# Editing a minibinder against D-alanyl-D-alanine dipeptidase

The target is D-alanyl-D-alanine dipeptidase from Cellvibrionales.

Target sequence: MDAKQSWLLALVVLTACAADNSEPPVQMEAVSAADIRVDMKYHSGDNLVGEPLDGYEANRCLLAPEAASALKEVASDLSTLGLGLVIFDCYRPQQAVNHFVRWVSEPEDFSTKEAFYPREEKSQMFARGYIAERSGHSRGATVDLGLYRLESGDLVDMGTGFDFMDERSATEFPLEDSLAVQNRLLLRDAMAARGFVNYFQEWWHYTFKPEPWPEQYFDFPVQ

Starting 64-residue minibinder: MIKEQIKRLDKAMEENLEEFKKVAKRYKAGKLSKKDFLEKLAEAGIYNQALADAREFLVEELKK

This is the structural model for those sequences.
Amino acid sequence: MDAKQSWLLALVVLTACAADNSEPPVQMEAVSAADIRVDMKYHSGDNLVGEPLDGYEANRCLLAPEAASALKEVASDLSTLGLGLVIFDCYRPQQAVNHFVRWVSEPEDFSTKEAFYPREEKSQMFARGYIAERSGHSRGATVDLGLYRLESGDLVDMGTGFDFMDERSATEFPLEDSLAVQNRLLLRDAMAARGFVNYFQEWWHYTFKPEPWPEQYFDFPVQ
Amino acid sequence: MIKEQIKRLDKAMEENLEEFKKVAKRYKAGKLSKKDFLEKLAEAGIYNQALADAREFLVEELKK
């Protein structure tokens, strides 16, 4: 066998081995509308890890087209009440989830604890259900969001902040501030009317049902 | 059978969303009070939730 031919075959094998033979990428839509504000917390680093997560290369909300369309309808409905949507997360690449998992395994440094999990231990987040090795966000039909007032631009008070890992963040938690409870329920009603189902432990977390890709977890970057 | 019922639930969910779209249009046009709009919003959401839950139950039955 010719030595040059052996090297060419090795290069072809290396190129083929480097080529990703995973399923073709699904078609996700970047959400954009006048009354939707996008503030991807895992892109900006304003999150409980304290830094941008792997795979967030742009401040873009990617969702399955059906979920993106439904979300724009929610925004249109809420605009008639003087409210807009502020989006904190959408499609989450598996590499970002893996980044989260690594962070949980690292020693506590307290840098974000008071802001995001003052009553939780970092090491207990799997057991408490706040972090998992696979996230519904990686299936492309889940969004984390809140409300803002169109007139002032101010965030609506939801009682706790996004990613505040505490029982007080459960959607129906009986907060003493009845207005914050009303705001959570208004968001839930508006989202549900357009096909989204709330996760009961997190007032911000919604999944479009039926999901177009209910068994698939993706890892392509948010670009 | 189960697959056909899932298709019927999908259709019902689509119809519910289209009906609520008409409600939202009426409210924006000033033909519906805020109170009535919020009631219709909640009703559409409750029904959509129930349909989605039923659909998910049937999907899980297919896996058995």

All structures and effects on binding here are computed predictions, not measurements.

## Helix 1 and the target surface from Thr80 to Pro210

Round 1 pairs Met13→Gly with Phe20→Gly in the binder's first helix. Met13 grazes the target's Lys209 and Pro210, while Phe20 rests on Ala193 and Arg194. With these edits, the parent sequence is predicted to remain the better binder. No reliable pose emerges. Glycine removes packing surface and loosens helices, but neither edit can be singled out.

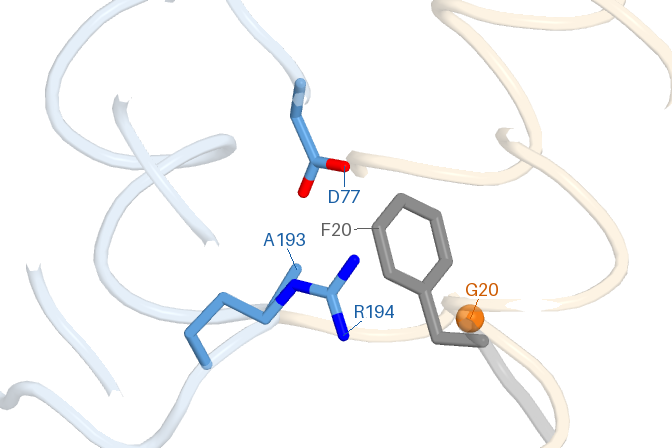
Phe20→Gly near target Asp77, Ala193 and Arg194, with the old side chain gray, the new one orange and target residues blue. Only one of the repeated predictions is pictured each time, with dashes for its possible hydrogen bonds; only those that persist from model to model count as bonds in the text.

Round 2 tries Leu17→Tyr, where leucine lies against the target's Arg194. The edit compromises predicted affinity. The variant has no dependable placement, perhaps because the larger, rigid ring fits this spot poorly.

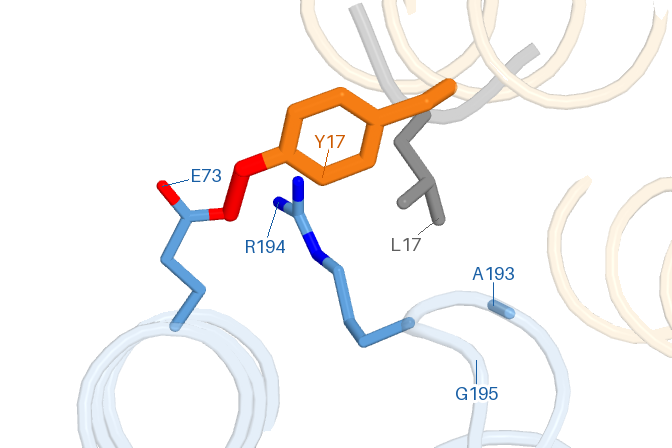
Leu17→Tyr beside target Glu73, Ala193, Arg194 and Gly195.

Round 3 makes Lys28→Met, replacing a lysine that touches the target's Thr80. Modeling suggests that the binder loses much of its affinity. No trustworthy pose explains why, though a charged, water-friendly tip may suit this position.

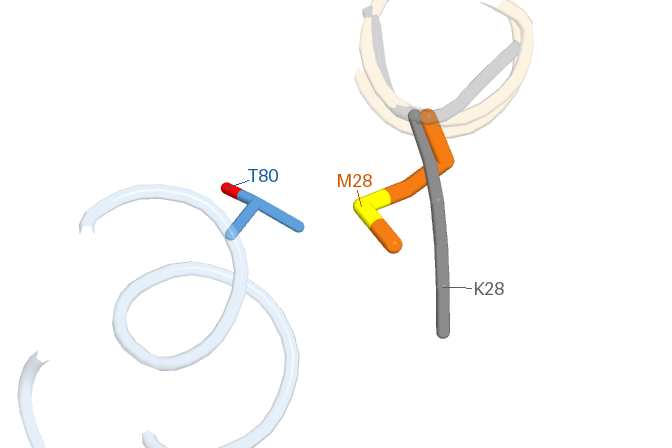
Lys28→Met near target Thr80, with the variant laid onto the parent's pose.

Round 4 tests Tyr27→Phe, also against the target's Thr80. If this edit goes ahead, the parent sequence is expected to be outperformed. Phe27 keeps Thr80 and reaches Leu81, so a ring without the hydroxyl probably suits this nonpolar patch better. The edit is carried forward.

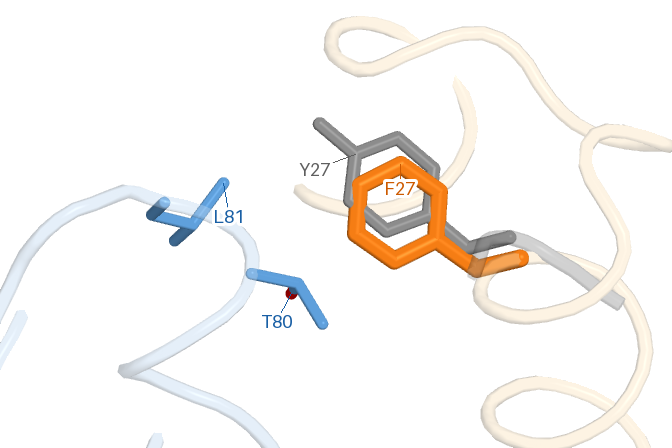
Tyr27→Phe with target Thr80 and Leu81.

Round 5 introduces Lys21→Arg, where lysine only brushes the target's Arg194. The edit severely compromises predicted affinity. Arg21 forms a salt bridge with Glu73 but sits near the like charge of Arg194. The pose shifts, and binder Lys63 loses its salt bridge to target Glu215. In this background, those costs seem to outweigh the new pairing.

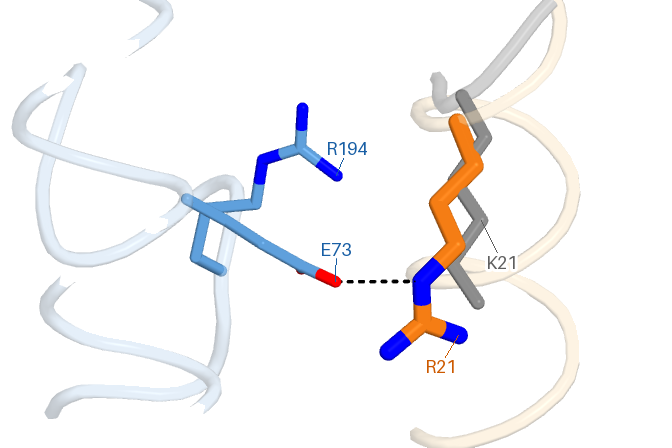
Lys21→Arg with target Glu73 and Arg194.

Round 6 applies Phe27→Leu to the ring covering the target's Thr80 and Leu81. Modeling suggests that the binder loses affinity. Leu27 touches only Thr80, apparently lacking the reach to cover both.

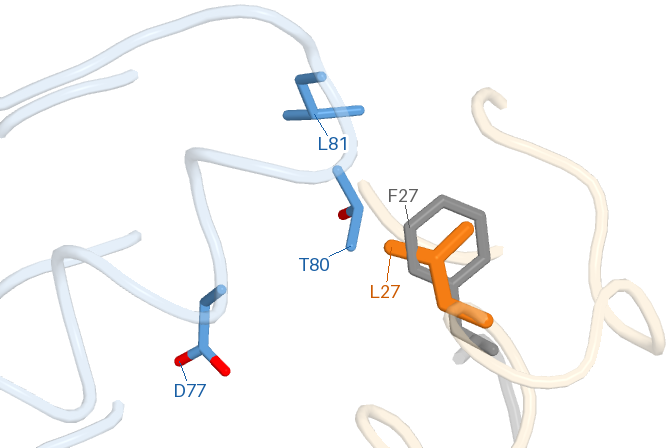
Phe27→Leu near target Asp77, Thr80 and Leu81.

## Helix 2 and the surface around target Ala192

Round 7 combines Phe37→Asn and Gly45→Ser in the second helix. Phe37 sits on the target's Leu81, and Gly45 skims Asp189, Ala192 and Ala193. With both edits, the parent sequence is predicted to stay ahead. The binder docks differently, with Asn37 hydrogen-bonded to Asp189, and Ser45 to Arg149 and Asn183. These polar contacts apparently fail to replace the original fit.

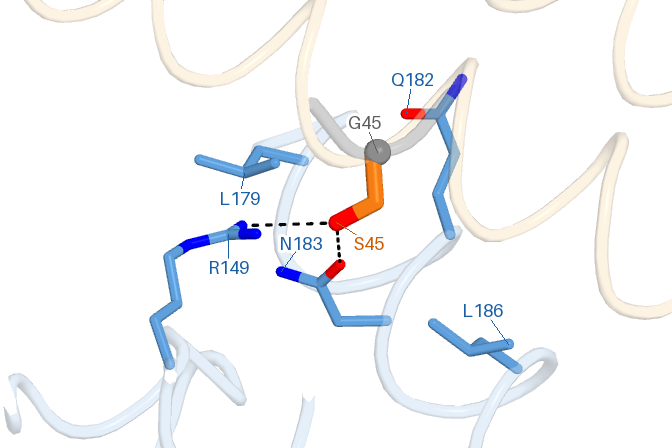
Gly45→Ser near target Arg149, Asn183 and Leu186, with the old binder laid onto the new pose.

Round 8 makes Asn48→Phe. The asparagine leans on the target's Ala192 and hydrogen-bonds to its backbone. The edit greatly boosts predicted affinity. Phe48 spreads across Ala192, Gly195, Val197 and Lys209, where small and aliphatic groups offer a ring a broad seat. Burying that surface probably more than repays the lost hydrogen bond. Phe48 joins the parent sequence.

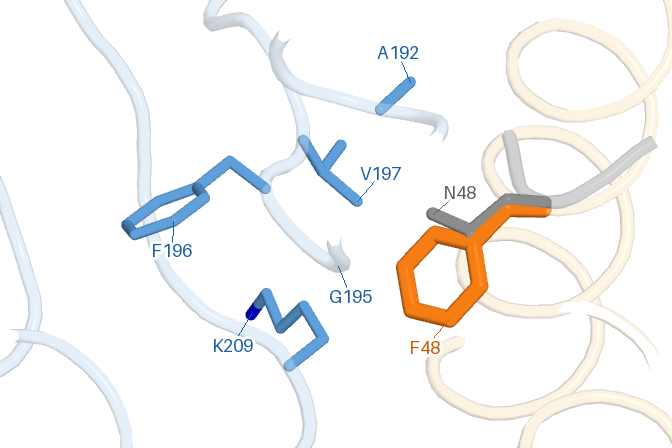
Asn48→Phe with target Ala192, Gly195, Phe196, Val197 and Lys209.

Round 9 couples Met13→Arg with Leu41→Phe. Met13 now contacts the target's Lys209, and Leu41 lies on Asp189 and Ala190. Modeling suggests a large loss of affinity, and no convincing pose forms. A ring at position 41 might crowd the target helix, though this pair alone cannot assign the cause.

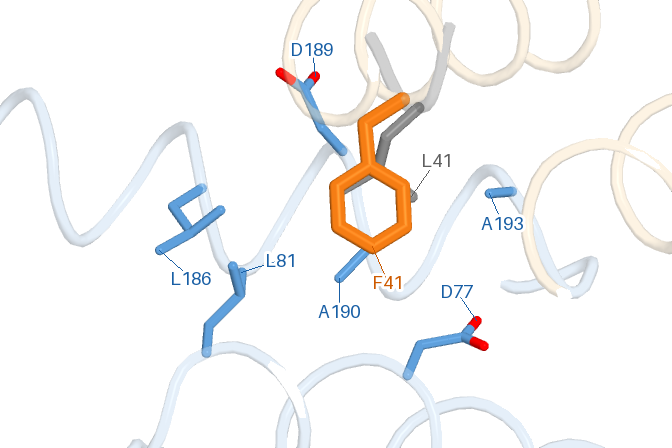
Leu41→Phe near target Leu81, Leu186, Asp189, Ala190 and Ala193.

Round 10 joins Phe27→Leu to Phe48→Glu, replacing the ring on the target's Thr80 and Leu81 and the ring around Ala192 and Val197. If both go ahead, the parent sequence is expected to be roughly matched, so it stays. Leu27 retains only Thr80, and Glu48 only Ala192. Binder Lys34 and Phe37 leave Leu81, and Leu41 leaves Asp189, while Leu17 gains Ala193 and Gly195, and Phe37 gains Asp77. This repacking may compensate, but the contacts do not clearly explain the tie.

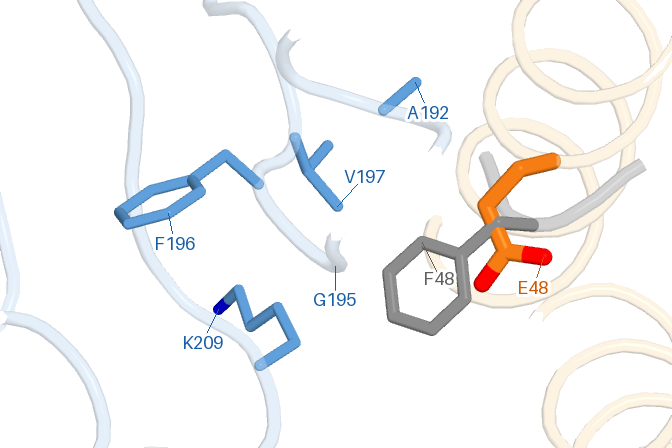
Phe48→Glu beside target Ala192, Gly195, Val197 and Lys209.

Round 11 tries Ala24→Val with Phe48→Thr. Ala24 is at the edge of contact with the target's Asp77 and Arg194, while Phe48 spans Ala192, Gly195, Val197 and Lys209. The pair sharply compromises predicted affinity. Val24 remains peripheral, Thr48 reaches only Ala192, and binder Ala44 leaves Ala193. Lost packing may contribute, but round 10 tolerated losing this ring. Both new residues are also β-branched, which helices tend to disfavor.

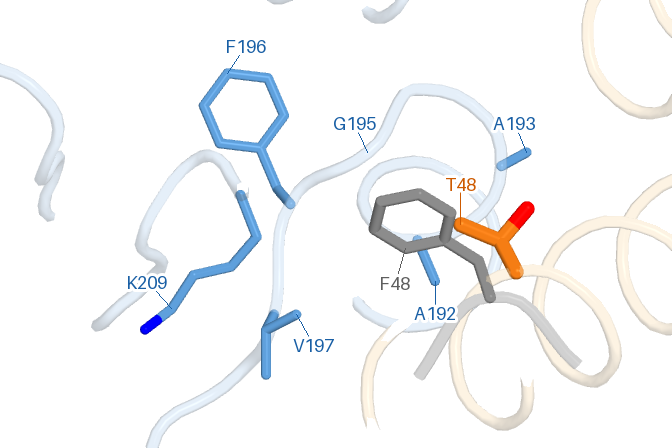
Phe48→Thr beside target Ala192, Ala193, Gly195 and Val197.

## Helix 1 near target Arg194 and the Lys209 loop

Round 12 tests Ala12→Met at a position with no consistent target contact. Modeling suggests that the binder loses affinity. Met12 makes no steady contact either, yet binder Phe37 leaves Leu81 and Phe48 leaves Val197. The effect appears indirect, and its cause is unclear.

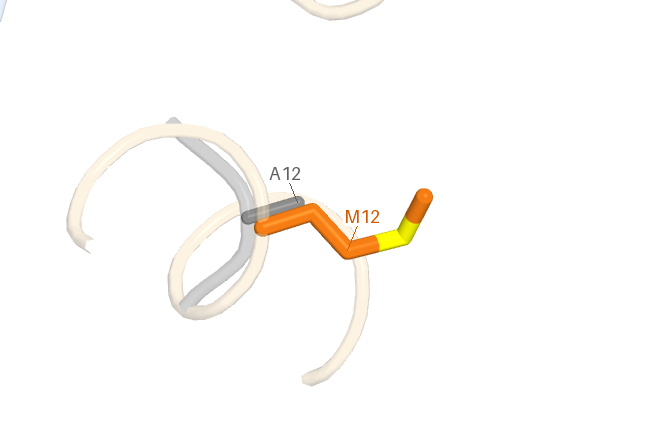
Ala12→Met, with the old binder laid onto the new pose and no target residue close enough to draw.

Round 13 makes Phe20→Ala, removing the ring on the target's Ala193 and Arg194. With this edit, the parent sequence is predicted to be about matched, and it is retained. Ala20 still touches Ala193, while binder Ala42 gains Asp189 and Ala44 loses Ala193. The ring seems dispensable here, so the loss in round 1 may reflect glycine's flexibility or the edit at position 13.

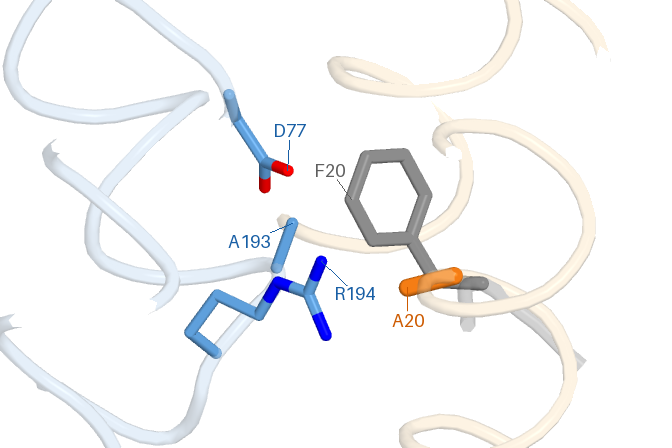
Phe20→Ala near target Asp77, Ala193 and Arg194.

Round 14 takes Met13→Arg alone, where methionine rests against the target's Lys209. The edit spares predicted affinity and is not adopted. Arg13 hydrogen-bonds to the Lys209 backbone and lies on Pro210, while binder Phe48 picks up Phe196. These contacts seem only to balance what methionine offered. Because Arg13 is tolerated, Leu41→Phe becomes the likelier cause of the loss in round 9.

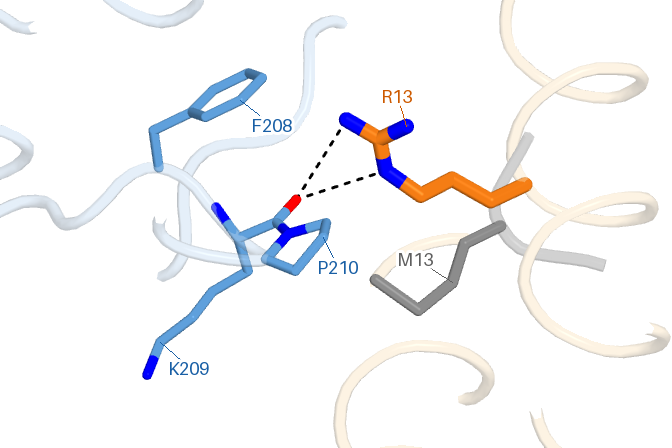
Met13→Arg with target Phe208, Lys209 and Pro210.

Round 15 tries Phe20→Tyr, again over the target's Ala193 and Arg194. Modeling suggests that the binder retains about the same affinity, and the parent sequence stands. Tyr20 keeps that packing and hydrogen-bonds to Asp77. Binder Lys28 also pairs with Asp77 but approaches the positive Arg194. Repulsion and the cost of stripping water from polar groups may cancel the gains.

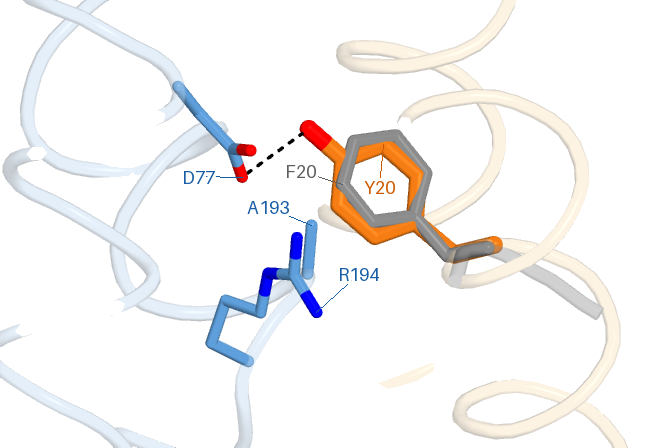
Phe20→Tyr with target Asp77, Ala193 and Arg194.

Round 16 combines Leu17→Tyr and Phe20→His. Both old residues touch the target's Arg194, and Phe20 also meets Ala193. If these edits go ahead, the parent sequence is expected to be by far the better binder. The variant moves to another surface, where Tyr17 hydrogen-bonds to Glu120 and Gln124, and His20 to Gln124 and the Ser123 backbone. As in round 2, Tyr17 may fit the original site poorly, though histidine's share is unknown.

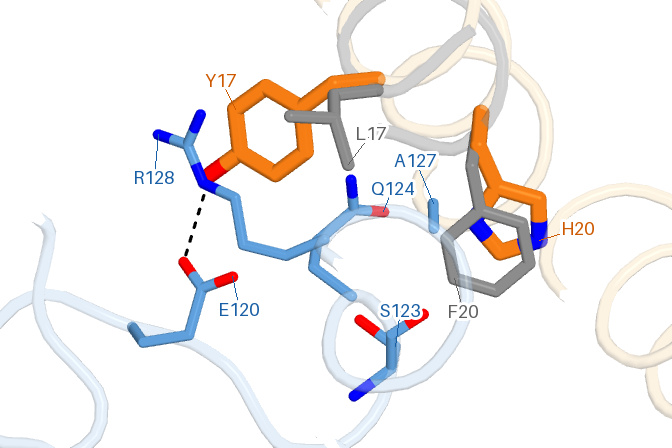
Leu17→Tyr and Phe20→His near target Glu120, Ser123, Gln124, Ala127 and Arg128, with the old binder laid onto the new pose.

Round 17 returns to Lys21→Arg, now with Phe48 present. Lys21 lightly touches the target's Glu73 and Arg194. The edit heavily compromises predicted affinity. No reliable pose forms, so the contacts give no explanation, although the outcome agrees with round 5.

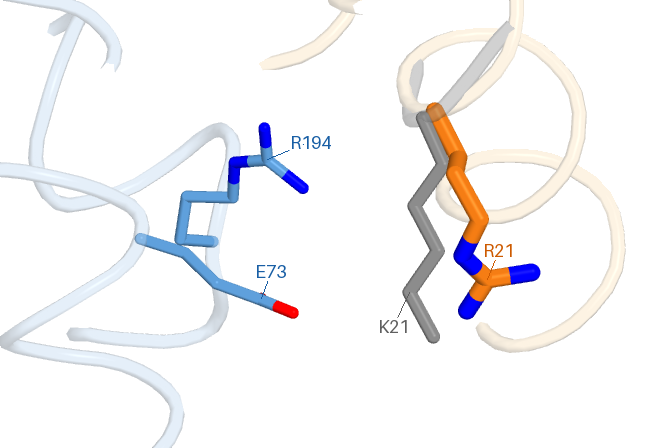
Lys21→Arg near target Glu73 and Arg194, with the variant laid onto the parent's pose.

Round 18 pairs Met13→Lys with Lys21→Arg. Met13 lies against the target's Lys209, and Lys21 skirts Glu73 and Arg194. Modeling suggests that the binder gains affinity, and both edits are kept. Lys13 hydrogen-bonds to the Lys209 backbone and rests on Pro210. Arg21 bridges to Glu73, still close to Arg194, and binder Phe48 adds Phe196. Lys13 may steady a pose in which the salt bridge pays off, but it is never tested alone, so the gain belongs to the pair.

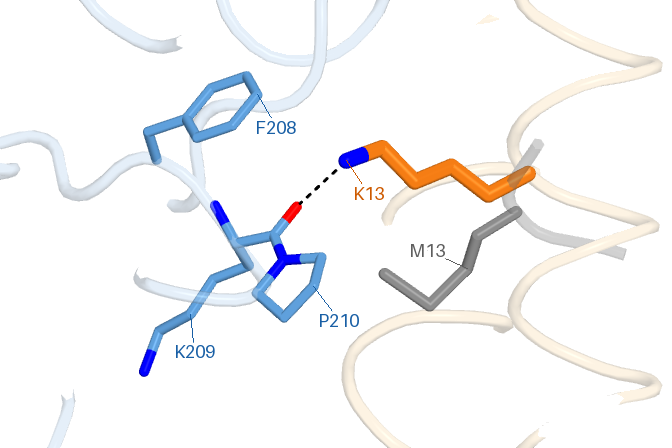
Met13→Lys with target Phe208, Lys209 and Pro210.

## What the target wants from a binder

The best design carries Met13→Lys, Lys21→Arg, Tyr27→Phe and Asn48→Phe. It is predicted to bind far better than the starting design, with a confidently modeled interface.

Final sequence: MIKEQIKRLDKAKEENLEEFRKVAKRFKAGKLSKKDFLEKLAEAGIYFQALADAREFLVEELKK

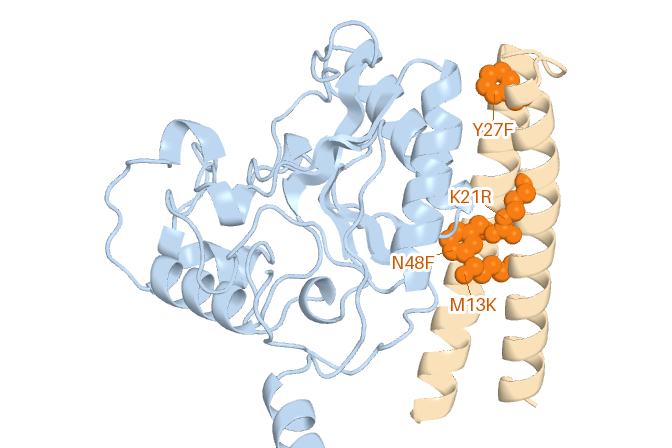
The whole final complex, with the target pale blue, the binder pale orange and side chains that differ from the start as orange spheres.

The predictions favor nonpolar packing on two target patches. Binder Phe48, the largest single-edit gain, covers Ala192 and Gly195 through Val197. Phe27 covers Thr80 and Leu81, with Lys34 and Phe37 also on Leu81. Both positions favor phenylalanine, although one variant lacking both rings holds level. Between the patches, the predictions support modest aliphatic side chains, with binder Leu17 on Arg194, Leu41 on Asp189 and Ala190, and Ala44 on Ala193. Position 20 accepts alanine, phenylalanine or tyrosine.

At the edges, the predictions favor keeping binder Lys28, which ends up hydrogen-bonded to target Ser76, and using Arg21 against Glu73 only together with Lys13 at the Lys209 loop. They disfavor Arg21 alone, Tyr17, Met12, Met28 and probably Phe41, along with the Gly13/Gly20, Asn37/Ser45 and Val24/Thr48 pairs. New hydrogen bonds or salt bridges bring no predicted benefit in the rounds where they come with a displaced binder.